Designing a minibinder for a DUF1492 domain-containing protein

How can a small protein settle against a surface crowded with positive charge? The target, a DUF1492 domain-containing protein from Ligilactobacillus saerimneri, offers a mostly helical site rich in lysine and arginine, with a glutamate and a few uncharged side chains among them. A binder has to accommodate those charges while covering the nonpolar surface between them.

Target sequence: MIPIDEKATIKKARQFLANDFQQFKALALSRYNMPSGMPSLVAVSGGAVDTVEKRQVAGVDAVAVVDAVRDTLGKMRPDNAKLIELKYINGVRVVDIACRIGYSERGTYKLINQALLEFGMLYGLIVWG

Starting binder, 63 residues: MDIKEFIYDLFEDNGLSSEAYEVLDLASSGKFDPLTPKQVREAFKKHKGEFDKVIKELMELAQ

Folding the sequences together gives this model.
């Protein structure tokens, strides 16, 4: 049995959420003209023809990516999902997250890394050792 | 951009977890706040991720 390479899995999840997902989130938000900061899982079907062609990055539908991330968060432990939401969806600084949850900054990074591992495992970013 | 988080992520993503956590202590005063991600990446690459050398350069650049 090959164990999971936890550090590499965390790295992939972090890079995806910090970089790729942010691009898809921004694109999805601009298409819906929504001020909420997170696109709805229920897409508005009445859009103009141009919205379908402009929601893609390298052949990937931004709404589909946002939906997949939301689905993954729904499968995660609630505490872990909240950490991912605060940091990568709502853009809360780690120092402020730490203050909210009553942990040291170092302790909060440890908790976020565990949440990233769970996200990577459920979203499909596992790296095997 | 929160430069402390960028520096932490850089060390953590390069397998330097103990160093990443020490960055949090070193950066607690805000001493690295003037730095840019470019400066940090270049210092990290120049010194091949050697913690003491990278930190020494970051402190010099932030002055």
């Amino acid at each position: 049995m090959i164990p999971i390479d936890e550090k590499a899995t965390i790295k992939k999840a972090r890079q995806f959420l910090a970089n790729d997902f942010q691009q898809f989130k921004a694109l999805a938000l601009s298409r819906y003209n929504m001020p909420s900061g997170m696109p709805s899982l229920v897409a508005v079907s009445g859009g103009a023809v141009d919205t379908v062609e402009k929601r893609q990055v390298a052949g990937v539908d931004a709404v589909a990516v946002v939906d997949a991330v939301r689905d993954t968060l729904g499968k995660m432990r609630p505490d872990n999902a909240k950490l991912i939401e605060l940091k990568y969806i709502n853009g809360v600084r780690v120092v402020d997250i730490a203050c909210r949850i009553g942990y040291s900054e170092r302790g909060t990074y440890k908790l976020i890394n565990q949440a990233l591992l769970e996200f990577g495992m459920l979203y499909g970013l596992i790296v095997w050792g | 951009m929160d430069i402390k988080e960028f520096i932490y992520d850089l060390f953590e993503d390069n397998g330097l977890s103990s160093e990443a956590y020490e960055v949090l202590d070193l950066a607690s005063s805000g001493k690295f706040d003037p730095l840019t991600p470019k400066q940090v990446r270049e210092a990290f690459k120049k010194h091949k991720g050697e913690f003491d050398k990278v930190i020494k350069e970051l402190m010099e650049l932030a002055q």

All structures and binding effects here are computed estimates, and none has been checked by experiment.

At the start, the binder's first helix supplies Lys4, which pairs with target Glu105, and Glu5, which pairs with target Lys87. Binder Tyr8 lies against target Tyr109, while binder Asp9 and Asp13 form salt bridges with target Arg14. The second helix contributes Tyr21 and Leu24. Each step makes one change to the current lead, the best design so far, and is judged against it.

1. Binder Leu24, in the second helix, rests against target Glu105 and Tyr109. What does Leu24→Pro do? Result: The change is predicted to be helpful and is carried forward. Proline keeps both contacts. Nearby, binder Tyr21 now touches target Tyr109 and hydrogen-bonds to Asn113, and binder Glu22 forms a salt bridge with target Arg106. Proline often disturbs helices, but here its compact ring may let the neighboring residues settle closer to the target.

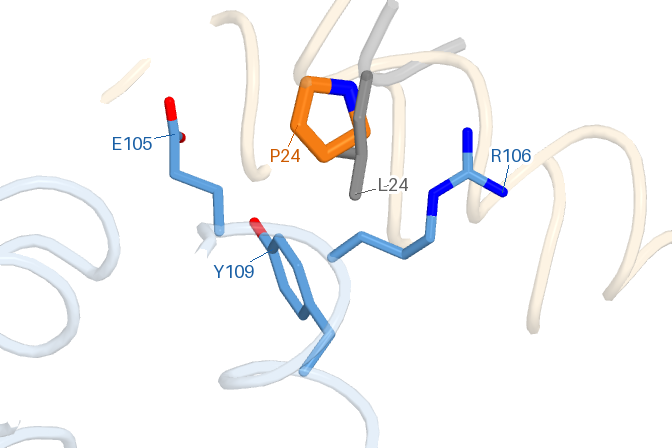
Leu24→Pro beside target Glu105, Arg106 and Tyr109, with the old side chain in gray, the new one in orange and target residues in blue. The close-ups each come from a single predicted structure, whose polar contacts are dashed; some don't hold up in repeat predictions, and the text doesn't count them.

2. Binder Tyr8, in the first helix, lies against target Tyr109 and hydrogen-bonds to Asn113. How does Tyr8→Thr fare? Result: It is predicted to be very harmful, and the binder no longer takes up a reliable position on the target. Threonine retains a hydroxyl group, but probably lacks both the reach to meet Asn113 and the broad face to cover Tyr109.

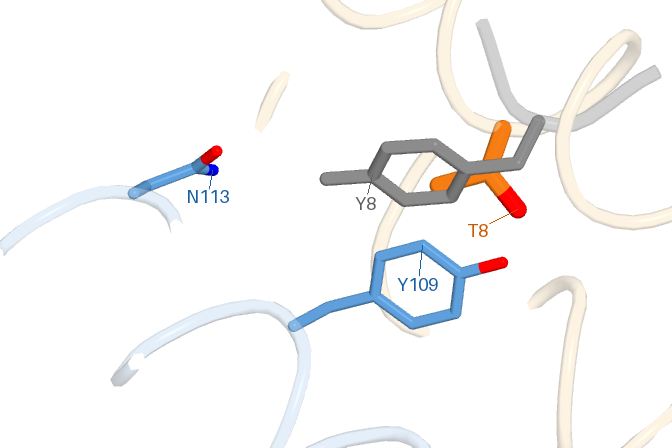
Tyr8→Thr with target Tyr109 and Asn113.

3. In the current lead, binder Asp9 in the first helix only grazes target Arg14. What follows from Asp9→Glu? Result: This change is predicted to be helpful and joins the lead. Glutamate lies along Arg14 and forms a salt bridge with target Lys87, presumably because the extra methylene extends the acid's reach. Elsewhere, binder Ser17 hydrogen-bonds to target Lys7, while target Arg106 gains a backbone hydrogen bond with binder Tyr21 and a contact with Pro24.

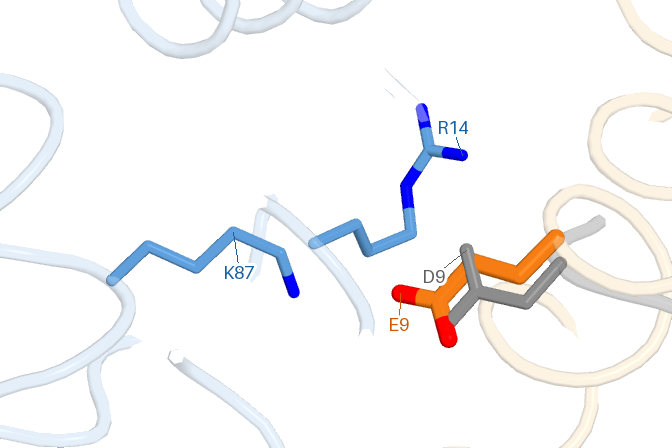
Asp9→Glu with target Arg14 and Lys87.

4. Binder Glu5, in the first helix, pairs with target Lys87, touches Val94 and hydrogen-bonds to that valine's backbone. What is the effect of Glu5→Lys? Result: The reversal is predicted to be severely harmful, leaving no dependable model of the complex. Lysine can neither pair with Lys87 nor accept a backbone hydrogen bond through its side chain, and it probably adds repulsion as well.

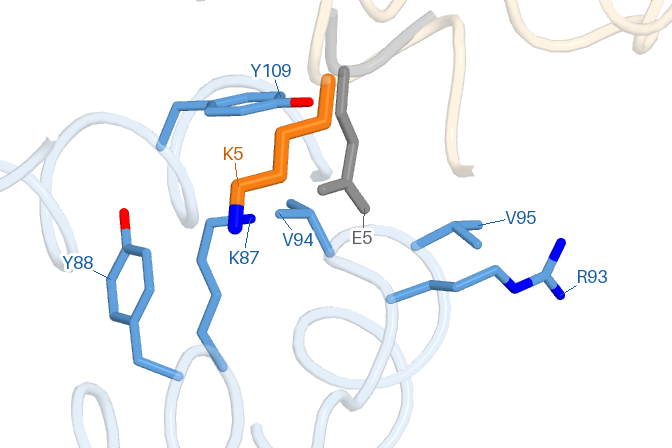
Glu5→Lys overlaid on the earlier pose, with target residues including Lys87, Arg93 and Val94.

5. Binder Pro24 now sits against target Glu105, Arg106 and Tyr109. How does Pro24→Asp compare? Result: The change is predicted to be strongly harmful, and the binder's placement becomes uncertain. Although Arg106 offers a positive charge, aspartate would also lie beside the negative Glu105 and cover Tyr109 poorly, which may explain the loss.

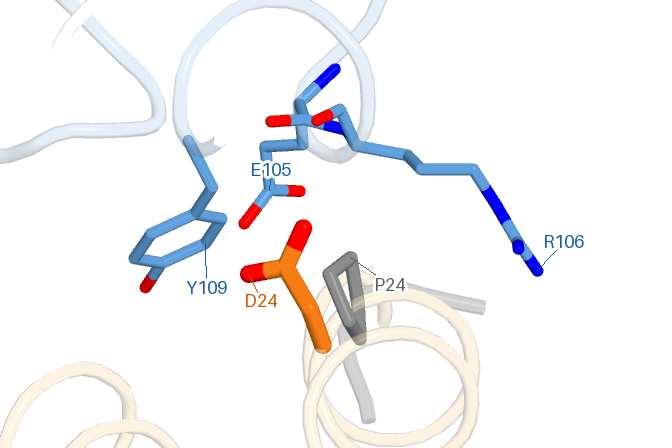
Pro24→Asp overlaid on the earlier pose, with target Glu105, Arg106 and Tyr109.

6. Binder Asp2, in the loop before the first helix, touches Arg93 in a target loop. What happens with Asp2→Gln? Result: It is predicted to be harmless but brings no clear gain, so the lead keeps aspartate. Glutamine still touches Arg93, though binder Pro24 loses contact with target Arg106. A negative charge seems dispensable at this position.

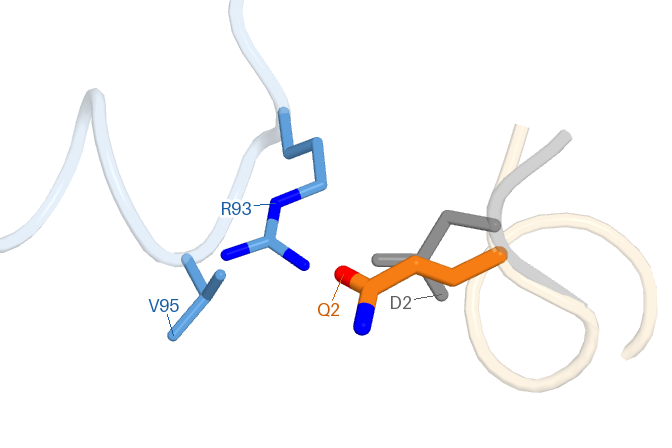
Asp2→Gln with target Arg93 and Val95.

7. Binder Asp2 therefore remains against target Arg93. What about Asp2→Trp? Result: This one is predicted to be harmful. Tryptophan also touches Arg93, and binder Pro24 again parts from target Arg106. Glutamine gives the same pattern without a penalty, so the contacts do not explain the difference. A bulky nonpolar ring may simply suit this loop less well.

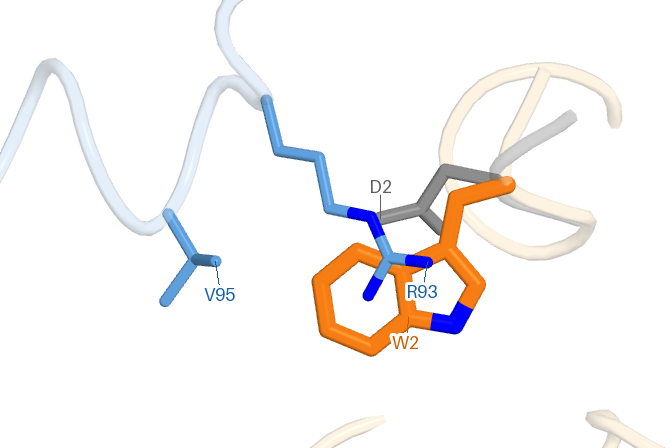
Asp2→Trp with target Arg93 and Val95.

8. Binder Glu22, in the second helix, forms a salt bridge with target Arg106. What does Glu22→Gly bring? Result: The change is predicted to be harmful. Glycine makes no lasting contact with the target, and binder Pro24 also slips away from Arg106. The missing charge pair is a likely cause, and glycine's flexibility may loosen the helix too.

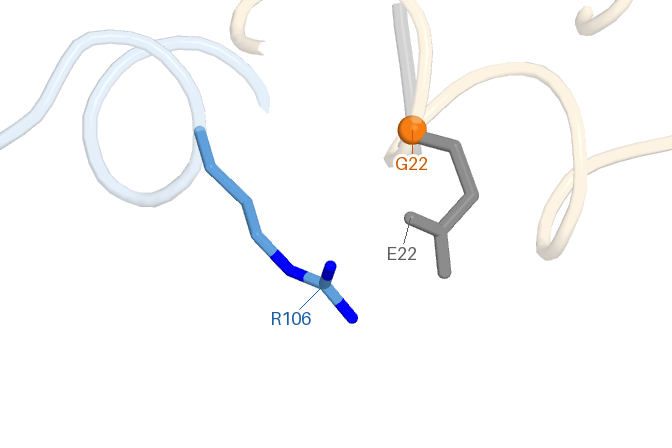
Glu22→Gly with target Arg106.

9. With binder Glu22 still paired to target Arg106, how does Glu22→Ile turn out? Result: Isoleucine is predicted to be very harmful, with no trustworthy arrangement of the two proteins. Like glycine, it removes the salt bridge. Its larger penalty may come from placing a branched, nonpolar group beside a charge that needs water or an acidic partner.

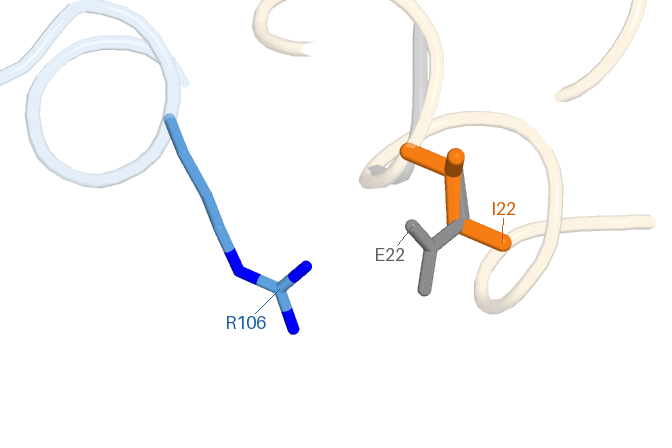
Glu22→Ile with target Arg106.

10. Binder Glu5 engages target Lys87 and both the backbone and surface of Val94. What comes of Glu5→Thr? Result: The change is predicted to be highly harmful, and the model cannot place the binder with confidence. Threonine adds no positive charge, so repulsion alone cannot account for the losses at this position. This short, neutral side chain probably cannot bridge Lys87 and Val94.

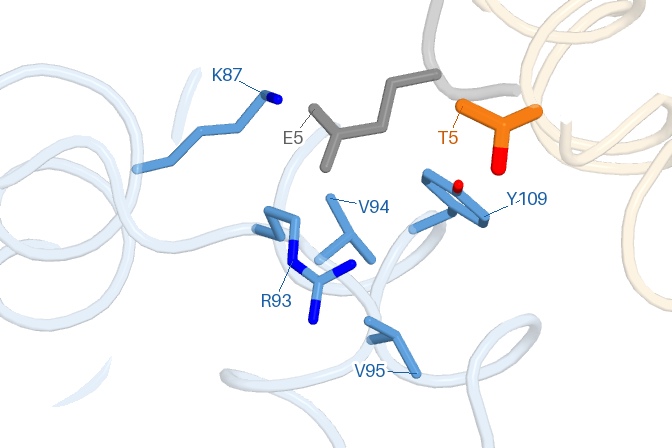
Glu5→Thr with target residues including Lys87, Val94 and Tyr109.

11. Binder Pro24 lies against target Glu105, Arg106 and Tyr109. What is the outcome of Pro24→Glu? Result: Glutamate is predicted to be severely harmful, and no convincing complex emerges. The extra length that helps at binder position 9 does not rescue an acid here. Both acids probably suffer from their nearness to Glu105 and from giving up proline's compact nonpolar shape.

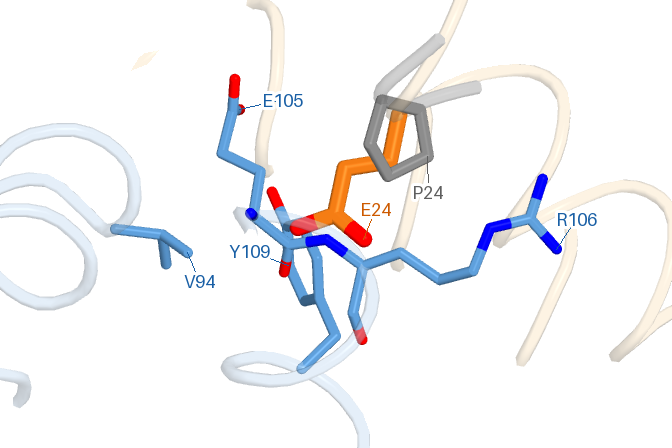
Pro24→Glu overlaid on the earlier pose, with target Val94, Glu105, Arg106 and Tyr109.

12. Besides its polar bonds to target Lys87 and the Val94 backbone, binder Glu5 rests on Val94 itself. How does Glu5→Leu do? Result: It is predicted to be strongly harmful, again leaving the binding geometry unresolved. Leucine could in principle pack against valine, but its side chain makes neither polar bond. Together with lysine and threonine, it suggests that the carboxylate is what this spot requires.

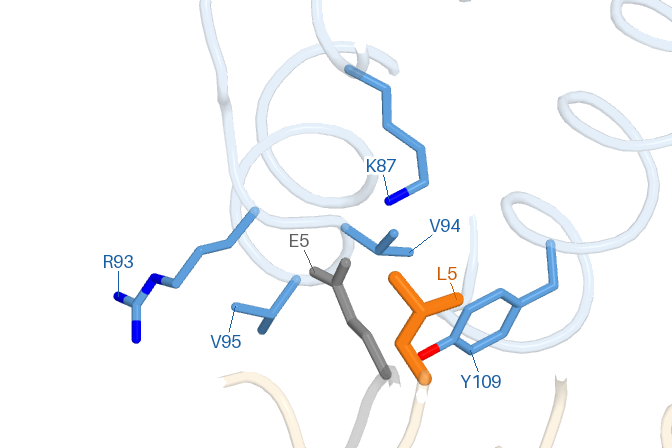
Glu5→Leu with target residues including Lys87, Val94 and Val95.

13. Binder Pro24 still contacts target Glu105, Arg106 and Tyr109. Where does Pro24→Met leave the design? Result: The change is predicted to be very harmful. Methionine touches Glu105 and Tyr109 but not Arg106. Binder Glu5 gains a contact with target Tyr109, and binder Glu9 a hydrogen bond to it. Meanwhile binder Asp2 leaves target Arg93, and binder Tyr21 loses its backbone hydrogen bond with target Arg106. The long, flexible chain may shift the whole binder, suggesting that shape matters here as well as charge.

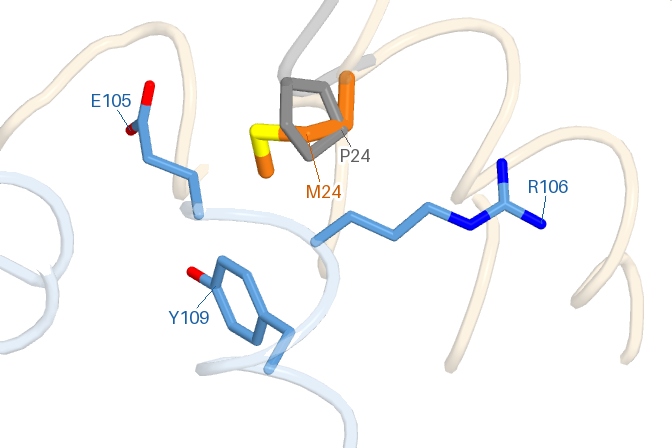
Pro24→Met with target Glu105, Arg106 and Tyr109.

14. Binder Glu9 lies along target Arg14 and pairs with Lys87. What results from Glu9→Trp? Result: The swap is predicted to be harmless, with no real advantage, and glutamate stays. Tryptophan spreads across target Arg14, Tyr109, Asn113 and Leu116 but cannot pair with Lys87. Target Arg106 also loses its contact with binder Pro24 and a salt bridge with binder Asp25. The wider packing seems roughly to offset these losses.

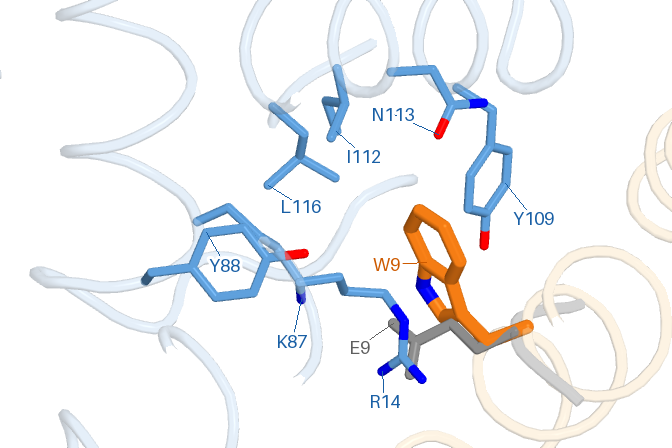
Glu9→Trp with target residues including Arg14, Lys87, Tyr109, Asn113 and Leu116.

15. Binder Glu12, in the first helix, only brushes target Arg14 and Asn113. What does Glu12→Tyr do? Result: It is predicted to be very helpful and becomes part of the lead. Tyrosine packs against target Lys7, Ile10 and Asn113, although binder Glu9 loses its salt bridge with target Lys87. The ring probably covers nonpolar surface on Ile10 and the stem of Lys7 that glutamate leaves unused, more than repaying the lost charge pair.

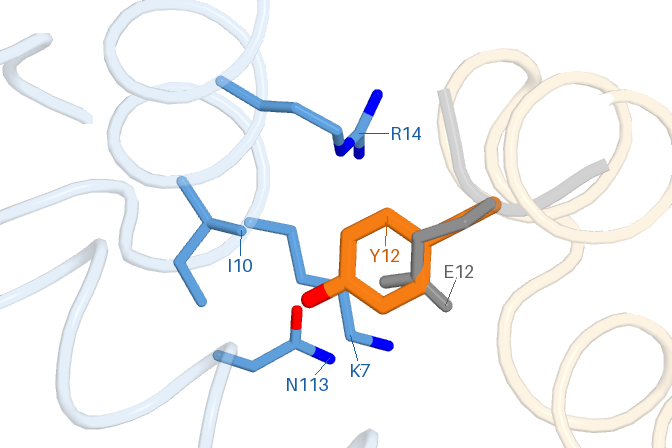
Glu12→Tyr with target Lys7, Ile10, Arg14 and Asn113.

16. In the current lead, binder Glu9 rests against target Arg14 without a salt bridge. How does Glu9→Arg fare? Result: Arginine is predicted to be severely harmful, and the binder has no well-defined position. Size alone is an unlikely cause, since the previous lead tolerates tryptophan here. More probably, the new positive charge is repelled by Arg14 and the nearby target lysines.

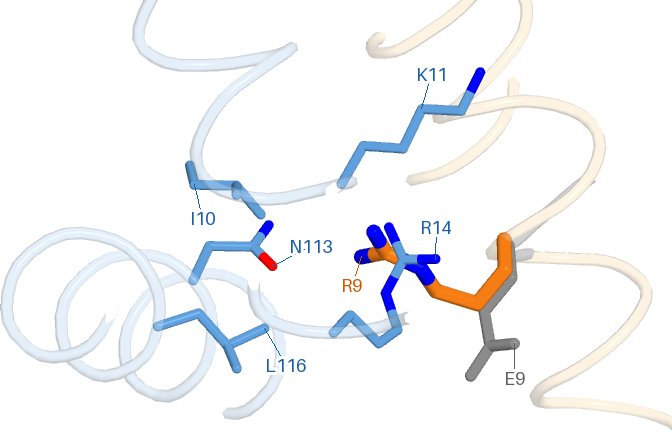
Glu9→Arg overlaid on the earlier pose, with target residues including Lys11, Arg14 and Asn113.

The best design overall carries Asp9→Glu + Glu12→Tyr + Leu24→Pro. It is predicted to be far better than the starting binder, and its interface is modeled with confidence.

Final binder: MDIKEFIYELFYDNGLSSEAYEVPDLASSGKFDPLTPKQVREAFKKHKGEFDKVIKELMELAQ

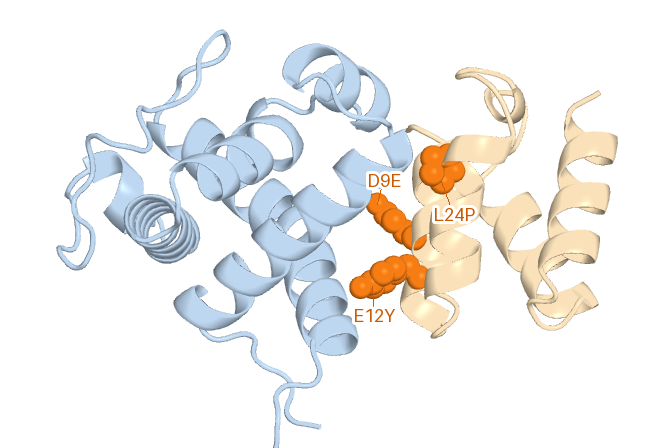
The final complex, with the target in pale blue, the binder in pale orange and the side chains that differ from the start as orange spheres.

For this target, the predictions favor well-placed acids around a patch of aromatic rings. On the binder's first helix, they favor glutamate at position 5, spanning target Lys87 and the Val94 backbone, and tyrosines at positions 8 and 12, covering target Tyr109 and Ile10 and both meeting Asn113. On the second helix, they favor glutamate at 22, paired with target Arg106, and compact proline at 24, against target Glu105, Arg106 and Tyr109.

Other modeled contacts support these, though no step tests them directly. Binder Lys4, Asp13 and Asp25 pair with target Glu105, Arg14 and Arg106, respectively. Binder Ser17 hydrogen-bonds to target Lys7, and binder Tyr21 lies across target Arg106, Tyr109 and Lys110 while hydrogen-bonding to Asn113.

There is more freedom at binder position 9, where glutamate and tryptophan do about equally well before Tyr12 is added, and at position 2, which accepts glutamine, though aspartate pairs with target Arg93 in the final model. The predictions argue against positive charge at binder positions 5 and 9, removing the acids at 5 and 22, shrinking Tyr8, placing a bulky ring at 2, and putting an acid or a long, flexible side chain at 24.